Researcher: The target is a Mut7-C RNAse domain-containing protein from unclassified Candidatus Omnitrophota.

Target sequence: MKFILTRELGRLAKWLRILGYDTIYCDKDDRSRLVIVSLRDERVILTRNAGMSRFTGIRMVLIKEDSVEKQLEQIIKELGLEISGDKTFSRCVDCNEPLMTLSRDKAKDKVPPYVFRTQNEFKTCSACAKIFWQGSHSQLVKKFLRRIDTEKAGV

Starting minibinder: PSREEVERKIQEIKMMIKYAETLADFKNILRKLLKLREEAEGYPDLKEHAEFLIDVVETHIKEMQ

The two are predicted to dock like this:
């Protein structure tokens, strides 16, 4: 499943990319481009703009929640979205490109020393050359997944 | 035309938008949308859908020029 988001959803776009979803973020108000890209790529539109939700055949979710955590919970429930550890750490949060594996040797002098000592796996983005590791991002994802599981079990 | 025929034409136009690349492609789509809006006069919701797509396509054509 692929997404395209309006400008007010920038944090949500980053989180969807962390979770491994192909996500276009529109940082400018360009409704026509957003609709055309959505049709071309078969992307679900995520927006807080209620005016777009009335038309049959445009797949969109009207985001009602203010916090990114609740926004993710809304999307997971409404779209039946799969959250999997296998998909996390697979996509550049900034460029939306798939990450490529970087050998530990090639990461040695390119990351902080404590990160090099504590992390086993490194990845890089071919577009921006940033180096990523699963450490703190993995902990935030695990924390979020535990909250979702607890809320489903409690209700 | 029947409601079903207008609905089918809306879906056909969405498919045309999906594969459109050139200014000429979008101008052709706009001509079909303007005709479809007339055919949808008896179905206010479908007419509104066609007008939405007209606005999207017209704006995109302006941006390409």
């Amino acid at each position: 499943m692929k997404f395209i988001l309006t400008r007010e959803l920038g944090r949500l776009a980053k989180w969807l990319r962390i979770l491994g979803y192909d996500t276009i973020y529109c940082d400018k108000d360009d409704r026509s481009r957003l609709v055309i890209v959505s049709l071309r790529d078969e992307r679900v539109i995520l927006t807080r703009n209620a005016g777009m939700s009335r038309f049959t055949g445009i797949r969109m979710v009207l985001i009602k929640e203010d916090s990114v955590e609740k926004q993710l919970e809304q999307i997971i429930k409404e779209l039946g979205l799969e959250i999997s550890g296998d998909k996390t750490f697979s996509r550049c949060v900034d460029c939306n490109e798939p990450l490529m594996t970087l050998s530990r040797d090639k990461a040695k002098d390119k990351v902080p020393p404590y990160v090099f000592r504590t992390q086993n796996e490194f990845k890089t983005c071919s577009a921006c050359a940033k180096i990523f590791w699963q450490g703190s991002h993995s902990q935030l994802v695990k924390k979020f997944l535990r909250r979702i599981d607890t809320e489903k079990a409690g209700v | 035309p029947s409601r079903e025929e207008v609905e089918r034409k809306i879906q056909e136009i969405k498919m045309m938008i999906k594969y459109a690349e050139t200014l000429a492609d979008f101008k052709n789509i706009l001509r079909k949308l303007l005709k479809l809006r007339e055919e949808a006069e008896g179905y206010p919701d479908l007419k509104e859908h066609a007008e939405f797509l007209i606005d999207v396509v017209e704006t995109h054509i302006k941006e390409m020029q």

Modeller: All structures and outcomes here come from computed predictions, not measurements.

Researcher: What does F52→Y do in the binder's third helix?

Modeller: It is predicted to impair binding severely. F52 lies against target V35, F55 and I58, and the tyrosine candidate has no reliable pose. This greasy patch may have no place for a hydroxyl.

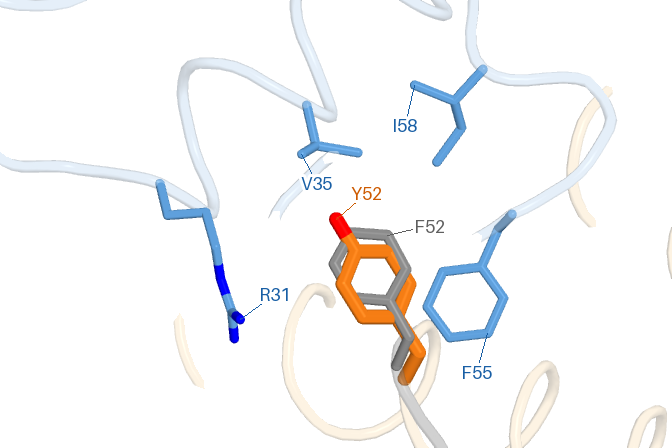
F52→Y near target V35, F55 and I58, with the old side chain gray, the new one orange and target residues blue. In every panel, a dashed line is a polar contact in that particular model; only those that persist from model to model count as bonds in the text.

Researcher: And F52→Q?

Modeller: The predicted effect is strongly negative, again without a dependable pose. A polar amide is probably a poor substitute for a ring among nonpolar neighbours.

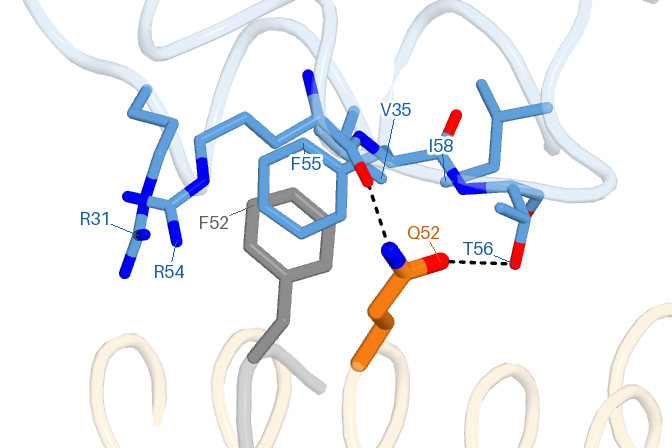
F52→Q beside target V35, F55 and I58.

Researcher: What about K18→Y, in the first helix?

Modeller: It underperforms badly in silico. K18 rests on target R40 and forms a salt bridge with target E42. Tyrosine cannot supply that charge, which may be why the binder's placement becomes uncertain.

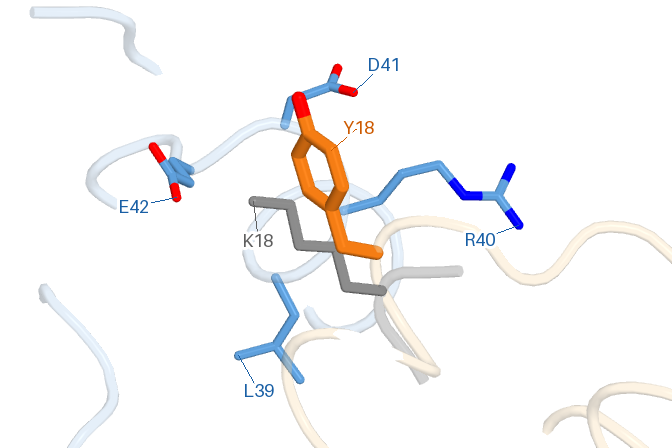
K18→Y with target R40 and E42.

Researcher: Suppose the mutation is K18→E.

Modeller: That is also predicted to impair binding greatly, and no trustworthy pose emerges. An acid facing target E42 would presumably turn attraction into repulsion.

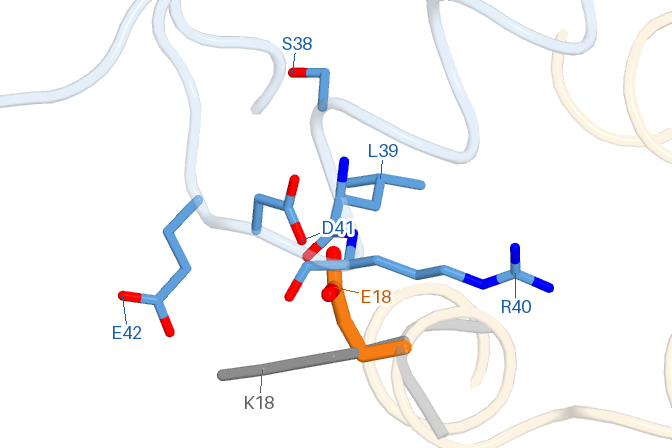
K18→E overlaid on the baseline's pose, near target R40 and E42.

Researcher: How does H49→Y fare, in the third helix?

Modeller: It outperforms the starting design in silico and becomes the baseline. Histidine only grazes target F55. Tyrosine settles against target F55 and T56 and hydrogen-bonds to the T56 backbone, so the larger ring seems to use surface that histidine leaves unoccupied.

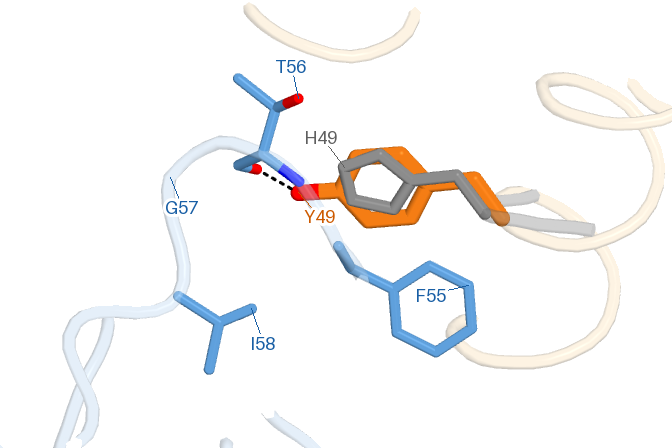
H49→Y alongside target F55 and T56.

Researcher: What if K18→W and F52→W come together?

Modeller: The predicted effect is heavily negative, with no credible pose. The charge that pairs with target E42 is gone, and a bulkier ring must fit beside target V35 and F55. Either mutation could be responsible.

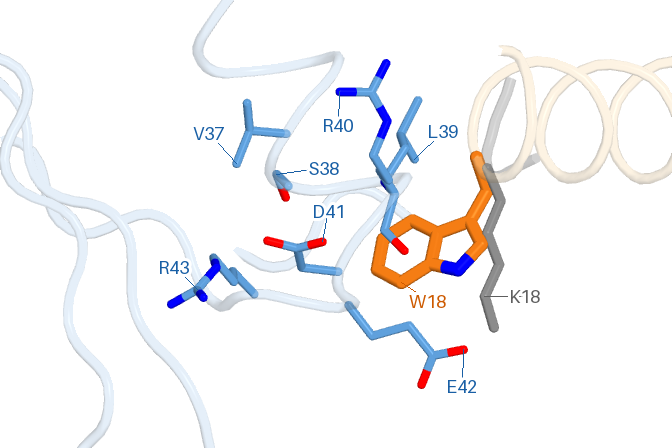
K18→W overlaid on the baseline's pose, near target L39, R40 and E42.

Researcher: What happens with E48→K, in the third helix?

Modeller: This candidate underperforms by a wide margin in silico. E48 forms a salt bridge with target R54 and touches target F55, whereas lysine makes no lasting contact, plausibly because the arginine repels it. Binder Y49 also loses its packing against target T56.

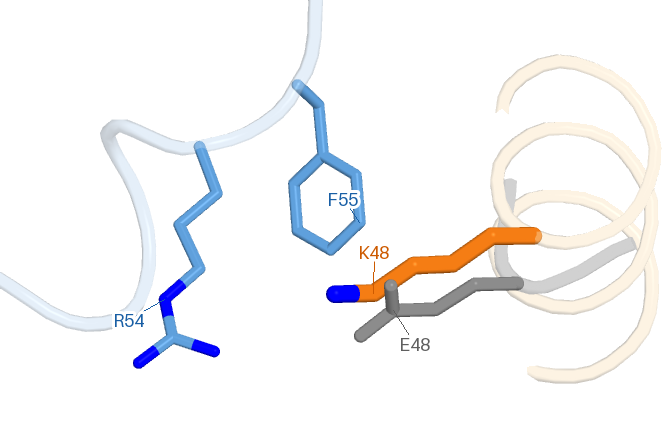
E48→K with target R54 and F55.

Researcher: And F52→E?

Modeller: It is predicted to impair binding sharply. Glutamate still touches target F55 but loses target V35. As with the other replacements here, the likely problem is a poorer match to a nonpolar surface.

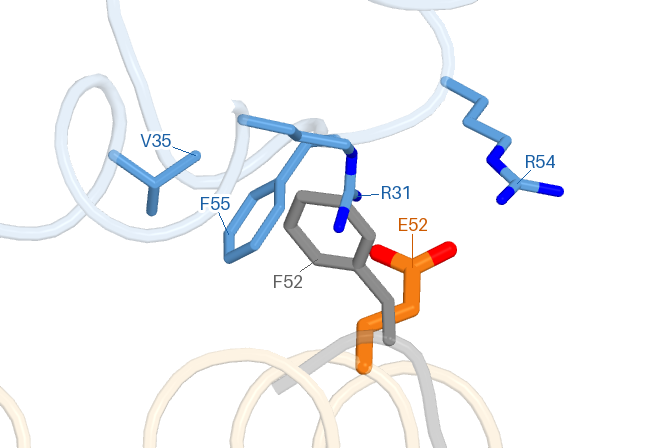
F52→E near target V35 and F55.

Researcher: How about F26→M, in the second helix, with F52→Y?

Modeller: The predicted effect is strongly negative. In the baseline, F26 leans on target I36 and F52 on target V35 and F55, but this candidate has no reliable pose. F52→Y alone does similar damage in the starting design, so we learn little about methionine.

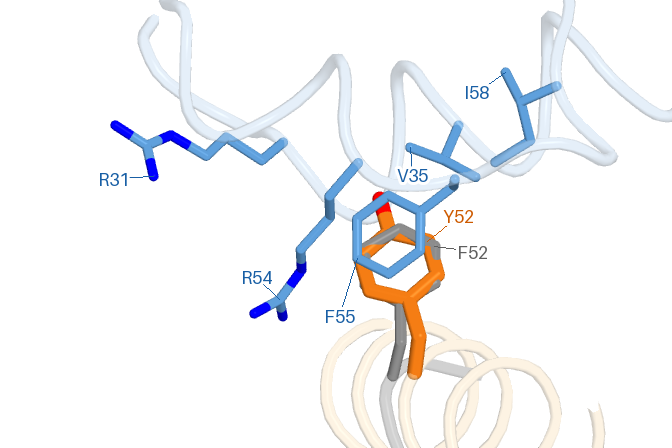
F52→Y beside target V35, F55 and I58.

Researcher: What does E48→Y give?

Modeller: It underperforms in silico, though less than lysine does. Tyrosine keeps the contact with target F55 but gives up the salt bridge to target R54. Together these candidates suggest that an acid suits the position best, a neutral ring less, and a positive charge least.

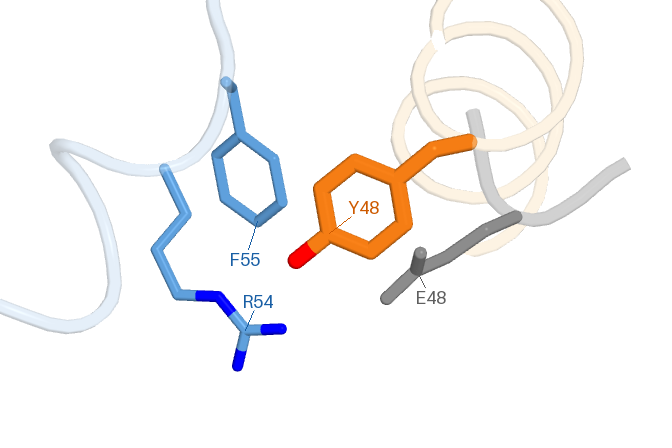
E48→Y facing target R54 and F55.

Researcher: Take Y49→E with H60→Q, both in the third helix.

Modeller: The pair is predicted to impair binding. E49 keeps the target F55 contact and the hydrogen bond to the target T56 backbone, but stops packing against T56. Q60 touches target I36 just as histidine does. The lost ring is a plausible cause, although the mutations are not separated.

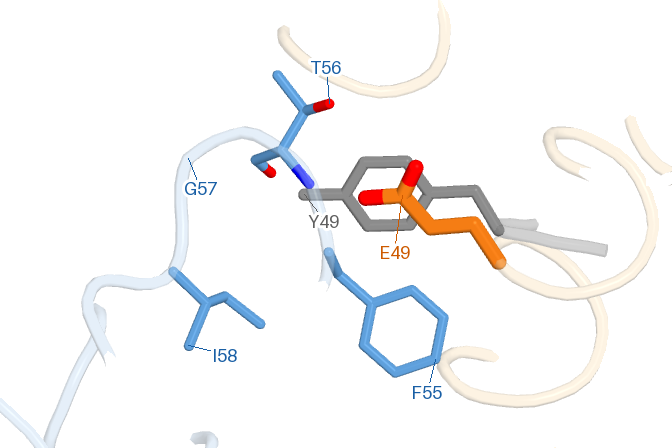
Y49→E next to target F55 and T56.

Researcher: And F26→Y?

Modeller: Its predicted effect is negative. The side chain trades packing on target I36 for a hydrogen bond to target R40. That bond, which competes with water, apparently does not repay the lost nonpolar contact.

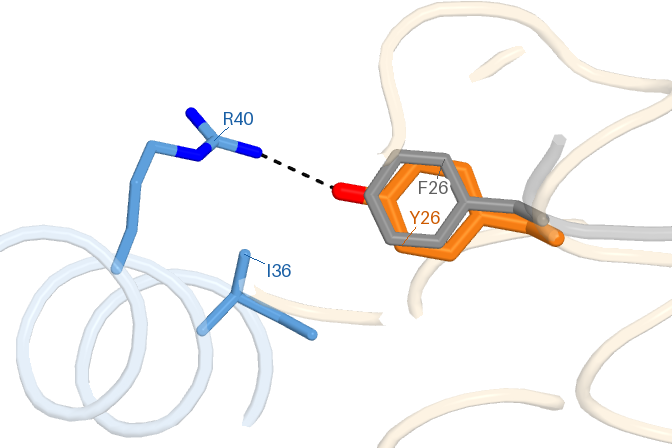
F26→Y with target I36 and R40.

Researcher: What about E63→N, near the binder's C-terminus?

Modeller: Predicted binding is essentially unchanged, so the baseline stays. E63 sits close to the like charge of target D30. Asparagine removes that pairing but finds no stable partner. Elsewhere, binder F52 gains contact with target R31 while binder I17 loses target I36.

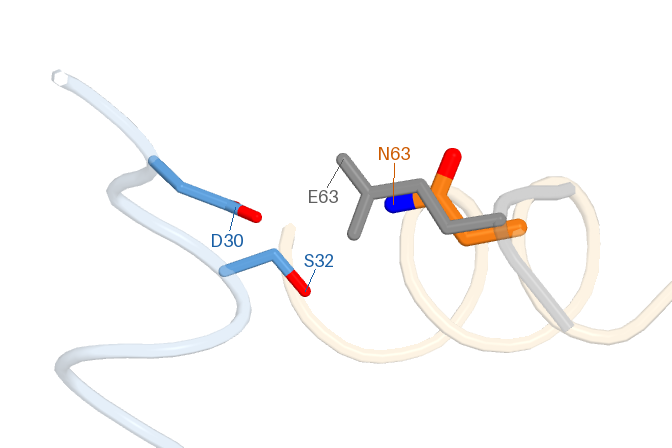
E63→N near target D30 and S32.

Researcher: Consider I17→F with K18→E, in the first helix.

Modeller: This candidate underperforms in silico. F17 covers target I36 and L39 as isoleucine does, but E18 puts a negative charge beside target E42 in place of the salt bridge. Binder Y49 also stops packing on target T56. The charge reversal is the likelier culprit, given its earlier result alone.

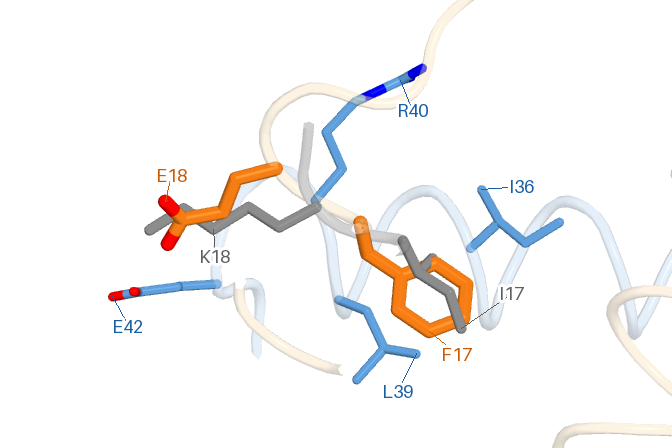
I17→F and K18→E with target I36, L39, R40 and E42.

Researcher: What comes of D55→E, in the third helix?

Modeller: The predicted effect is neutral, and the baseline keeps D55. Both acids form a salt bridge with target R31, whose flexible side chain can probably accommodate either length.

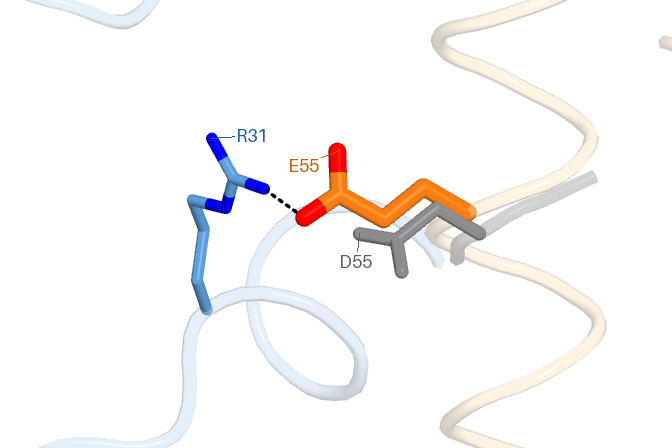
D55→E opposite target R31.

Researcher: And E63→R?

Modeller: It is predicted to improve binding and joins Y49 in the baseline. Arginine replaces the like-charge pairing with a salt bridge to target D30. Binder K18 also gains contact with target L39, and binder F52 with target R31 and M52. Since asparagine makes little difference, creating an attraction seems to matter more than merely removing the repulsion.

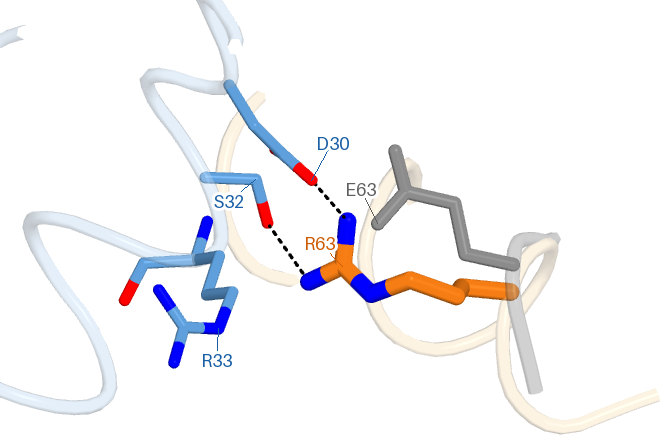
E63→R near target D30, S32 and R33.

Researcher: What about Y49→K together with F52→Y?

Modeller: They underperform drastically in silico, leaving no dependable pose. In the baseline, Y49 covers target F55 and T56, while F52 nestles among target R31, V35, M52 and F55. F52→Y could account for the drop alone, so lysine's share is unknown.

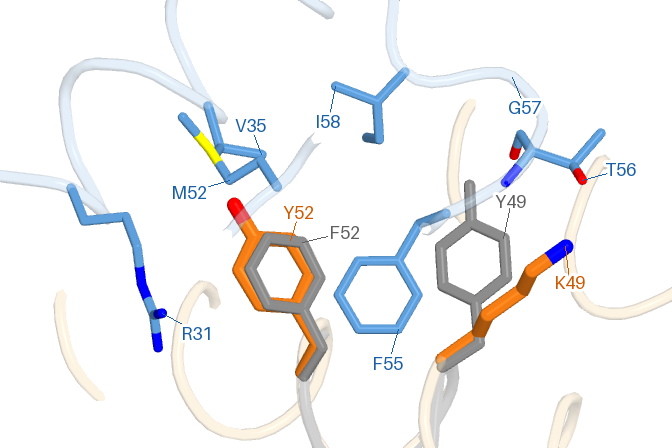
Y49→K and F52→Y overlaid on the baseline's pose, near target V35, M52, F55 and T56.

Researcher: How do D55→N and V56→A fare, in the third helix?

Modeller: The predicted effect is very negative, and the pose is uncertain. Asparagine lacks the charge that pairs with target R31, and alanine offers less side chain than valine to fill the space by target S32, V35 and I36. Either loss, or both, may explain it.

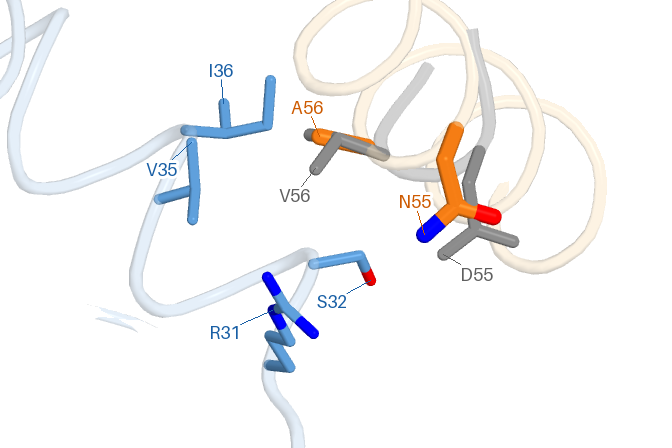
D55→N and V56→A with target R31, S32, V35 and I36.

Researcher: And K14→L, in the first helix, with H60→Q?

Modeller: This candidate is predicted to improve binding greatly, and both mutations enter the baseline. K14 touches target L39 and hydrogen-bonds to the target G57 backbone; leucine drops that bond but packs against target L39, G57 and I58. Q60 retains target I36, losing a backbone hydrogen bond to target S32. Binder Q11 gains a hydrogen bond to the target T56 backbone, while binder K18 lets go of target R40 and binder E48 of target F55. Leucine's broader nonpolar contact is an appealing explanation, but neither mutation is isolated.

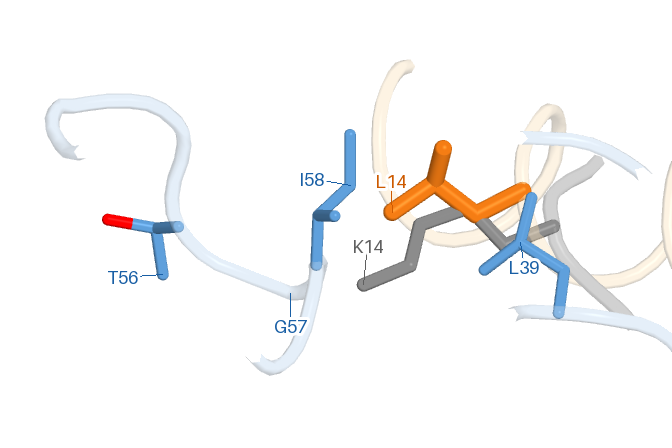
K14→L among target L39, T56, G57 and I58.

Researcher: Which design is best overall?

Modeller: The one carrying K14→L, H49→Y, H60→Q and E63→R. It far outperforms the start in silico, with a confidently predicted interface.

Final sequence: PSREEVERKIQEILMMIKYAETLADFKNILRKLLKLREEAEGYPDLKEYAEFLIDVVETQIKRMQ

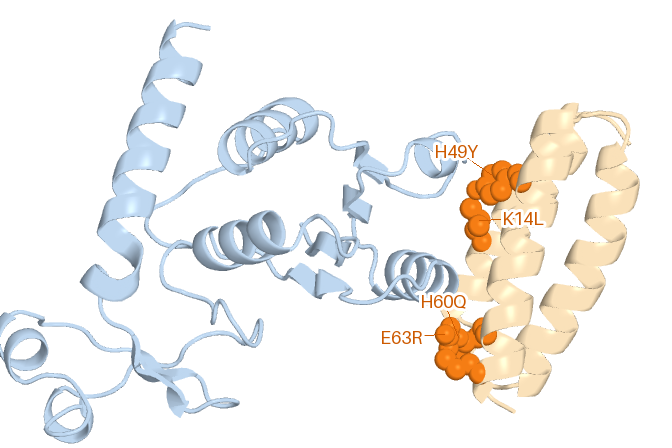
The final complex, with the target pale blue, the binder pale orange and the side chains that differ from the start as orange spheres.

Researcher: What does this target want from a binder?

Modeller: The predictions favor nonpolar side chains over target V35, I36, L39, F55 and I58. Binder F52 looks especially demanding, as every candidate replacing it does far worse. Binder L14, I17, F26 and V56 extend that packing, and T59 and Q60 rest on target S32 and I36 respectively. At binder position 49 the predictions favor tyrosine, which combines packing with a hydrogen bond to the target T56 backbone.

Around this core they favor complementary charges: binder K18 for target E42, binder E48 for target R54, either acid at binder 55 for target R31, and binder R63 for target D30. They disfavor neutralizing or reversing the charge at binder 18 or 48, putting polar groups at binder 52, and trading the packing of binder F26 for a hydrogen bond.